An arginine stands out among the mostly small or nonpolar side chains of this binding site, a patch of strands and loops on a thioesterase domain-containing protein from Rhodobacterales. The binder was a nanobody of 118 residues. All structures were computed, as was every judgement of whether a change strengthened, weakened or maintained binding; nothing was measured.

Target sequence: MIAIETAQDFLKDNFAQWILDMGIEVTDMSDDGATLEIPITPHIERVGGIVCGQALSSLADTAMVFACFSAMDGFKPVATTNLETRFLSGAKGERITCAARVIKQGRSLIFCEATLTAMPSARAVASASATFFVPN

Starting nanobody sequence: QVQLQESGGGLVQAGGSLRLSCAASGSDFDDNSMGWYRQAPGKEREFVAAITEFGELFYADSVKGRFTISRDNAKNTVYLQMNSLKPEDTAVYYCAVNVDDDDDERYWGQGTQVTVSS

Structure prediction before any mutation:
């Protein structure tokens, strides 16, 4: 099982600066899942004070990648083949928590889902799913 | 309208336990997230615990491992089991529900006092 601190270090060392600029943190790693979190700040809000969909989708994609790392028990590179995000409610509050998990781990494909929750209200603001290709 | 009624508060010695209940009426709450919040005198209301319509559980760091949120959809009731209570847990505890409607309304109960003596 990957330690949270190790996952956080990998995030800092290997992800694009604009992803890191969201203030993204790894808050949990499990056998087949990961939880990542971002603070809500003005640079990810659109007009009206709601977190933009691009930030939510990027958080979800990243969180599901870390769920893949958990399931593989290692930082083997994966490639996103599809990503779908459904926006359920306007995202307001102090932070967005994204809980991602592996639905199915095949030999070459890993299927994931994620739920995004605005805190502290605990309102579900988005759901996501994705498929990842595991290169040889 | 949604109405929320908290119960189960009281005075307890440090290290003790209490179970709070929040009964909801006027709406089906199993399609909504519900949570517990608390406010100590002179402080802002703070998050304690929540359960979402997807069944995800959230806890403030200060209560993890000591408090457990659960719900009984048949009774439209959410519970907060509070174990290993500390004087710092003394507050008025409020139940809240996020209603998924056009206004994204949030409804609050009247609150129940929890007092933890040392």

Residues are numbered sequentially along each chain, not by an antibody convention. In the starting model, the nanobody's CDR3 lay against the arginine, target Arg123, while CDR2 covered the neighbouring strands. Framework residues Tyr37 and Phe47 met the target around Pro120. Each variant was made from, and compared with, the parent sequence, meaning the best design up to that point. All changes were in the nanobody.

## Variant 1: positions 56 and 98

With Glu56 changed to Met in CDR2 and Asn98 to His in CDR3, the nanobody was predicted to bind much more weakly. Glu56 had rested against target Thr115. Asn98 had hydrogen-bonded to the backbone of target Ser121 and lain against Arg123. The variant could not be placed reliably on the target, so its contacts were unknown, and this pair alone could not show which change was responsible.

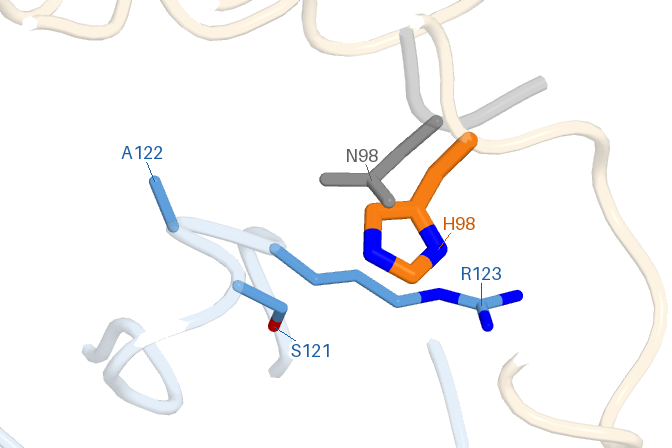
Asn98 to His near target Ser121, Ala122 and Arg123, with the old side chain in gray, the new one in orange and target residues in blue. Throughout, dashed lines are the polar contacts of just the one model drawn; some don't hold up in repeat predictions, and the text doesn't count them.

## Variant 2: positions 54 and 104

Changing Phe54 to Ile in CDR2 and Asp104 to Arg in CDR3 gave far weaker predicted binding. Phe54 had covered target Leu88, Thr115 and Ala124, and Asp104 had formed a salt bridge with target Arg123. No dependable model of the complex emerged. Isoleucine may have been too short to replace the ring, and the new arginine may have been repelled by the target's own, but the effects were not separated.

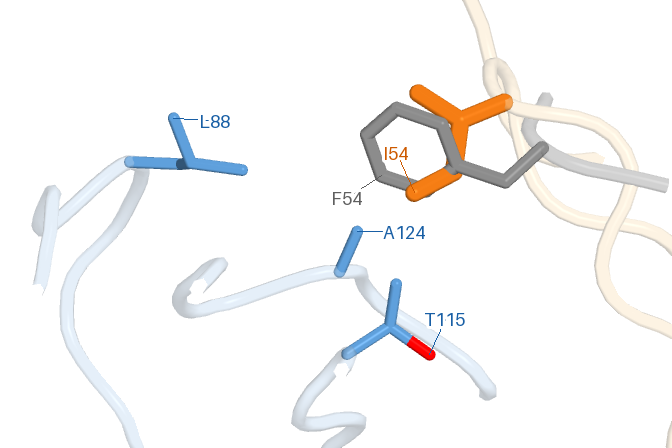
Phe54 to Ile, shown with target Leu88, Thr115 and Ala124.

## Variant 3: position 98

The variant carrying only Asn98 to His was predicted to bind much more weakly. Its position on the target was again uncertain, so this change was sufficient for a loss like that of variant 1. The compact amide of asparagine had reached the backbone of target Ser121 beside Arg123. Histidine can also form hydrogen bonds, but its larger, rigid ring probably could not present a polar group in the same place.

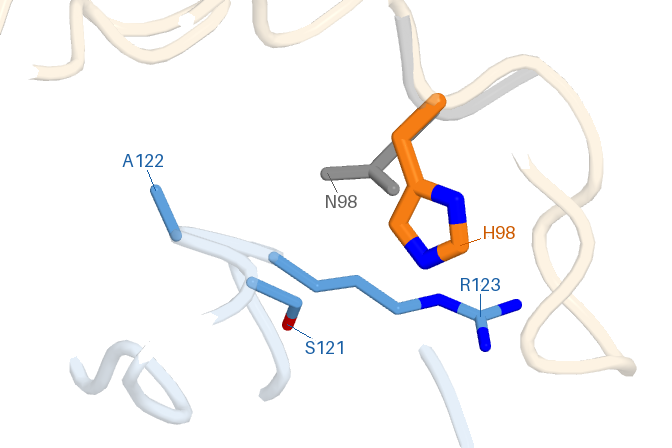
Asn98 to His, shown with target Ser121, Ala122 and Arg123.

## Variant 4: position 54

Phe54 to Arg yielded a nanobody predicted to bind more weakly. The arginine still touched target Thr115 but gave up Leu88 and Ala124. Nanobody Glu56 gained a hydrogen bond to Thr115, and the backbone of Asp100 gained one to target Arg123, while Asp104 lost its contacts with that arginine, including the salt bridge. A flexible, charged side chain was presumably a poor substitute for a broad ring on this largely nonpolar patch.

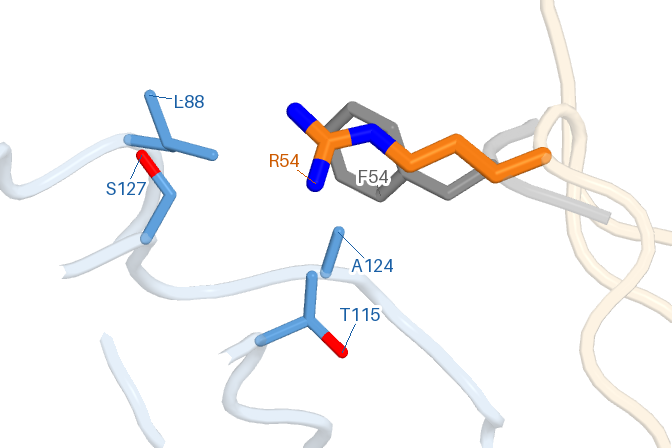
Phe54 to Arg, shown with target Leu88, Thr115, Ala124 and Ser127.

## Variant 5: position 52

When Thr52 in CDR2 was changed to Tyr, the design was predicted to bind far more weakly. The threonine had only grazed target Thr117 and Ala122, and the variant had no trustworthy bound arrangement. Light contact need not mean spare room: the gap may have been too narrow for an aromatic ring.

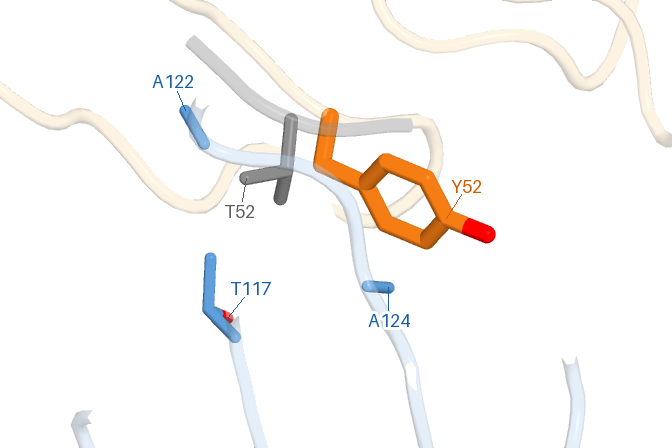
Thr52 to Tyr, shown with target Thr117, Ala122 and Ala124.

## Variant 6: position 100

Asp100 to Ala in CDR3 left predicted binding about the same. The aspartate had brushed target Ser89 and Arg123, and the alanine brushed only the latter. Other loop contacts shifted. Nanobody Asp104 lost its hold on Arg123, the backbone of Asp102 bonded to that arginine instead, and Asp103 reached target Ser89 and the backbone of Gly90. The loop apparently had more than one comparable way to engage the site, and the parent sequence was retained.

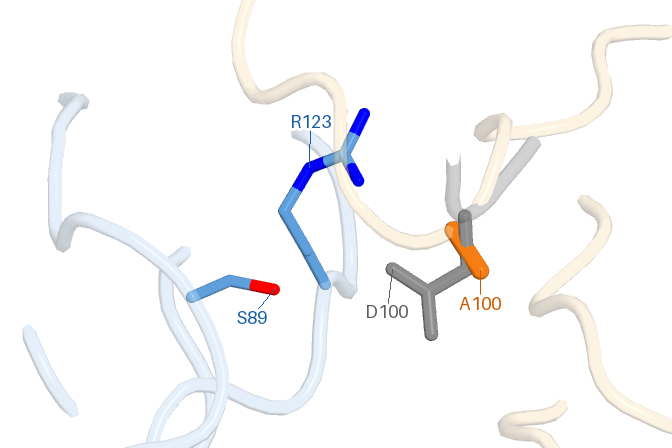
Asp100 to Ala, shown with target Ser89 and Arg123.

## Variant 7: positions 58 and 106

A variant combining Phe58 to Lys in CDR2 with Arg106 to Leu in CDR3 was predicted to bind about as tightly as the parent sequence. Phe58 had lain across target Thr97, Thr117 and Met119, whereas lysine only skimmed Thr97 and Met119. Leu106 touched target Ser121, as the arginine had. Nanobody Thr52 moved against Thr117, and Ser33 switched its hydrogen bond from the backbone of target Ala122 to that of Ser121, while Tyr37 and Asp104 each lost a hydrogen bond. Gains and losses may have balanced, and neither change was carried forward.

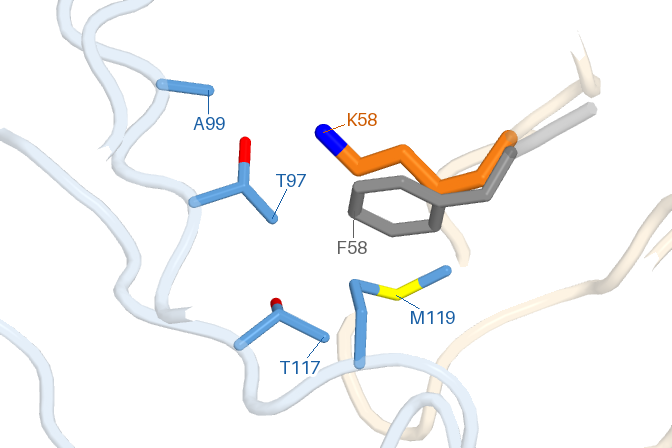
Phe58 to Lys, shown with target Thr97, Ala99, Thr117 and Met119.

## Variant 8: position 33

Replacing Ser33 in CDR1 with Arg produced a design predicted to bind much more weakly. The serine had hydrogen-bonded to the backbone of target Ala122, and the variant could not be positioned with confidence. Such a short side chain reaches the target backbone only at close range, so arginine probably crowded the interface, besides bringing positive charge near target Arg123.

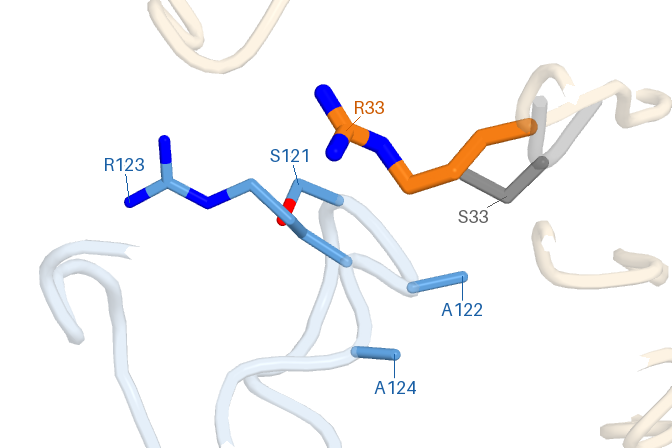
Ser33 to Arg, shown with target Ser121, Ala122, Arg123 and Ala124.

## Variant 9: positions 52 and 104

With Thr52 changed to Ser and Asp104 to Leu, the nanobody was predicted to bind more tightly. Ser52 touched target Thr117 and Ala122 as lightly as threonine had. Leu104 gave up the salt bridge but settled against target Gly90, Lys92 and Arg123. Lysine and arginine have long hydrocarbon stems, which can make good partners for leucine. In CDR2, Glu53 gained contact with target Ala124, including a hydrogen bond to its backbone, and Phe54 reached target Ser127; framework Tyr37 lost its bond to Ser121. Neither change was tested alone, and both entered the parent sequence.

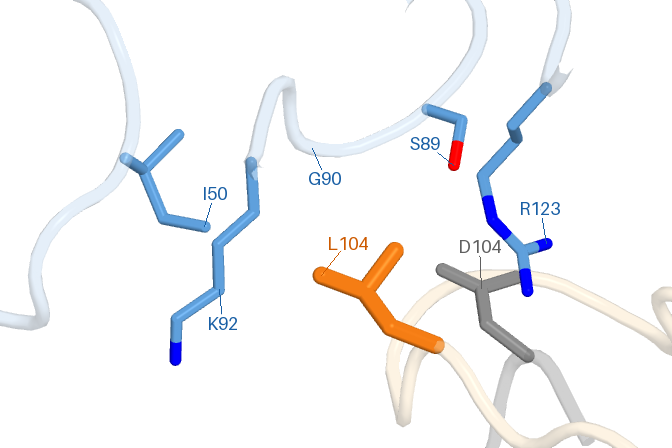
Asp104 to Leu, shown with target Ile50, Ser89, Gly90, Lys92 and Arg123.

## Variant 10: positions 98 and 100

Asn98 to His together with Asp100 to Ser gave a variant predicted to bind far more weakly. His98 touched target Ser121 and Arg123 but lacked the asparagine's hydrogen bond to the Ser121 backbone. Ser100 bonded to Arg123 through its main chain, where aspartate had made no stable contact. Nanobody Asp31, Ser33 and Glu53 also engaged Arg123, while Leu104 and Glu105 lost contacts with it and Arg106 left Ser121. The result agreed with the earlier His98 variants, although Ser100 may have contributed.

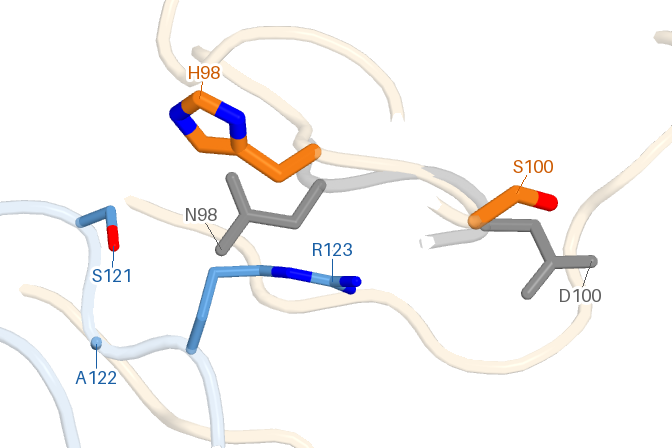
Asn98 to His and Asp100 to Ser, shown with target Ser121, Ala122 and Arg123.

## Variant 11: positions 99 and 105

After Val99 was changed to Leu and Glu105 to Lys, both in CDR3, the design was predicted to bind more weakly. Val99 had made no consistent contact, whereas the backbone of Leu99 hydrogen-bonded to target Arg123. Lys105 kept the glutamate's backbone bond to the same residue. These contacts did not explain the loss.

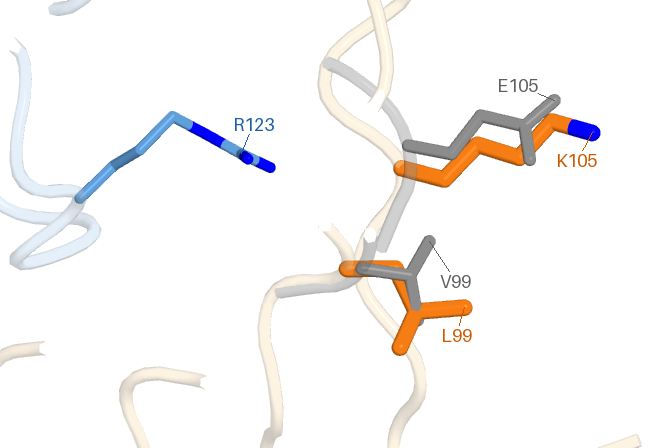
Glu105 to Lys and Val99 to Leu, shown with target Arg123.

## Variant 12: positions 102 and 105

Pairing Asp102 to Trp in CDR3 with Glu105 to Lys gave a nanobody predicted to bind more tightly. Asp102 had lacked any lasting contact, but tryptophan spread across target Phe87, Leu88, Ser89 and Gly90. Nanobody Asp101 gained a main-chain hydrogen bond with the Gly90 backbone, and Lys105 preserved the backbone bond to target Arg123. A broad indole suits such an uncharged surface and was the likelier source of the gain, since Lys105 added no contact and had also appeared in variant 11. Its effect was not isolated, however. Both changes were carried forward.

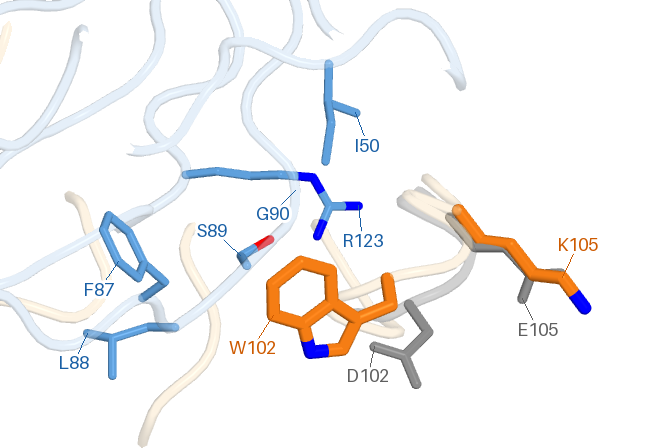
Asp102 to Trp and Glu105 to Lys, shown with target Ile50, Phe87, Leu88, Ser89, Gly90 and Arg123.

## Variant 13: position 53

The single change of Glu53 to Ser in CDR2 was predicted to tighten binding. Glutamate had lain against target Ala124 and bonded to its backbone, whereas serine made only glancing contact. Nanobody Asp100 took over the bond to Ala124, giving up its backbone bond to target Arg123. Ser33 and Asn98 gained contacts with target Ser121, while Phe54 left Ser127 and Asp101 lost a bond to Ser89. Removing a long acidic side chain may have let Asp100 approach with less crowding and repulsion. Ser53 joined the parent sequence.

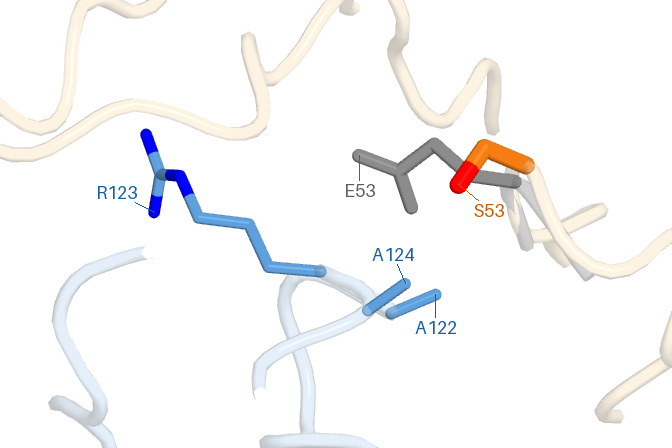
Glu53 to Ser, shown with target Ala122, Arg123 and Ala124.

## Variant 14: positions 99 and 104

Changing Val99 to Trp and Leu104 to Ala led to much weaker predicted binding. In the current parent sequence, Val99 bonded to target Arg123 through its backbone, and Trp99 did likewise without adding contacts. Leu104 had met target Gly90, Lys92 and Arg123 and also made a backbone bond to the arginine, which Ala104 merely grazed. Nanobody Asp101 lost its bond to Gly90. Lost packing at position 104 and excess bulk at position 99 could both have unsettled the loop.

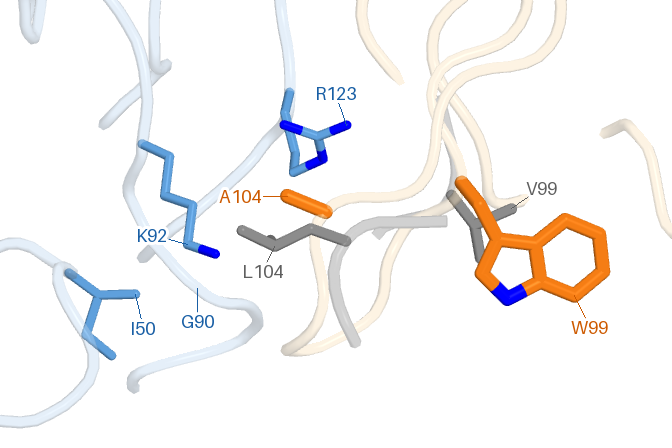
Leu104 to Ala and Val99 to Trp, shown with target Ile50, Gly90, Lys92 and Arg123.

## Variant 15: positions 101 and 105

The variant with Asp101 changed to Glu and Lys105 to His was predicted to bind far more weakly. The backbone bond at position 101 moved from target Gly90 to Ser89, and His105 lost the backbone bond to target Arg123. Nanobody Val99 also lost its bond to Arg123, and Asp100 its bond to Ala124. Asn98 gained a bond to Arg123, and Arg106 replaced it in packing against target Ser121. The pair appeared to shift CDR3 as a whole, a reminder that side chains can matter even where the backbone makes the contact.

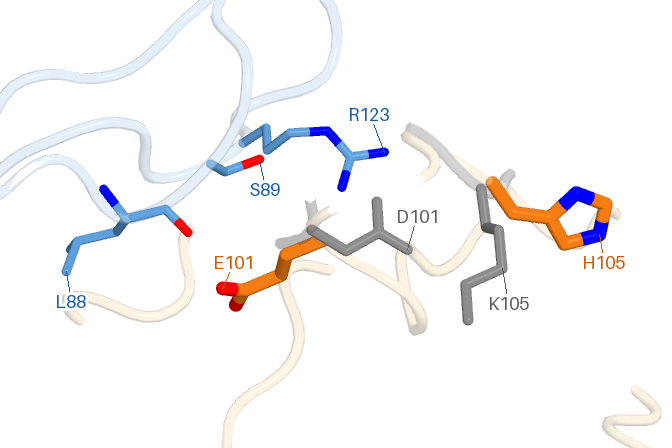
Asp101 to Glu and Lys105 to His, shown with target Leu88, Ser89 and Arg123.

## Variant 16: positions 100 and 104

With Asp100 changed to Asn and Leu104 to Ala, the nanobody was predicted to bind more weakly. Asn100 lost the bond to the backbone of target Ala124 and only brushed Ser89, Arg123 and Ala124. Ala104 still met target Lys92 and Arg123 but no longer reached Gly90, and the backbones of both Ala104 and Lys105 lost their bonds to Arg123. Asp100 had been replaceable in variant 6, but its newer role at Ala124 may have made the carboxylate more valuable. The two effects could not be separated.

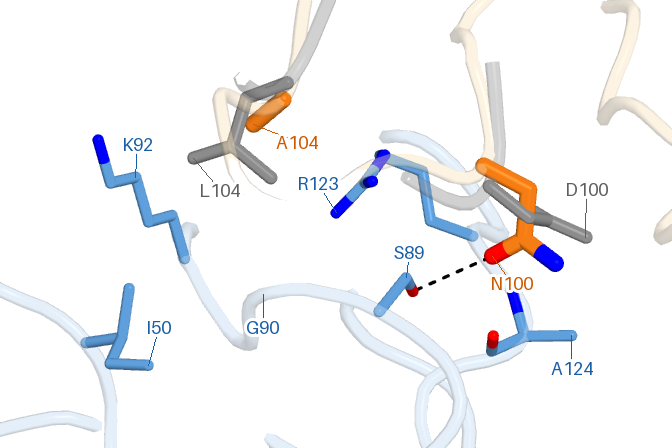
Leu104 to Ala and Asp100 to Asn, shown with target Ile50, Ser89, Gly90, Lys92, Arg123 and Ala124.

## The final design and what the target favors

The best design was variant 13, which carried Thr52 to Ser, Glu53 to Ser, Asp102 to Trp, Asp104 to Leu and Glu105 to Lys. It was predicted to bind much more tightly than the starting nanobody, with a confidently modelled interface.

Final nanobody sequence: QVQLQESGGGLVQAGGSLRLSCAASGSDFDDNSMGWYRQAPGKEREFVAAISSFGELFYADSVKGRFTISRDNAKNTVYLQMNSLKPEDTAVYYCAVNVDDWDLKRYWGQGTQVTVSS

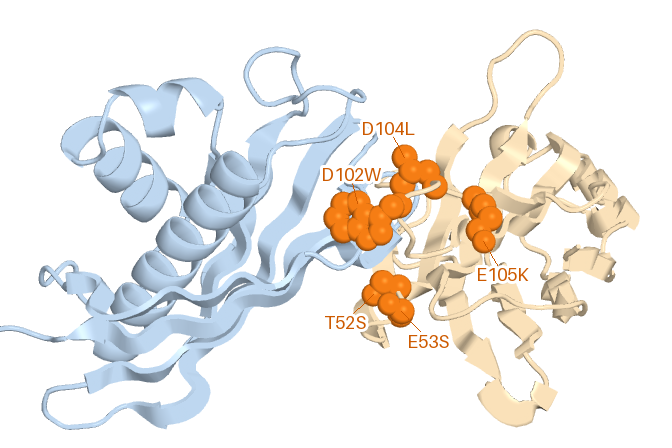
The whole final complex, with the target in pale blue, the nanobody in pale orange and side chains that differ from the start as orange spheres.

The predictions favored surrounding target Arg123 with backbone hydrogen bonds, from nanobody Val99, Leu104 and Lys105, and with nonpolar contact from Leu104; the original salt bridge was dispensable. They also favored short polar side chains that reach the target's exposed backbone: Ser33 and Asn98 at Ser121, and Asp100 at Ala124. Small residues suited positions 52 and 53.

Aromatic side chains covered the rest of the site. Nanobody Trp102 lay over target Ile50 and the stretch from Phe87 to Gly90, and Phe54 over Leu88, Thr115 and Ala124. Framework Tyr37 and Phe47 held the region around target Pro120. Phe58 and Glu56 met the strand bearing target Thr117, although Phe58 appeared more replaceable.

The clearest changes to avoid, by these predictions, were His at position 98, Arg at 33 or 54, and Tyr at 52. Larger residues at position 99, Ala or Arg at 104, and Glu101 with His105 were also disfavored, though each was seen only in paired changes.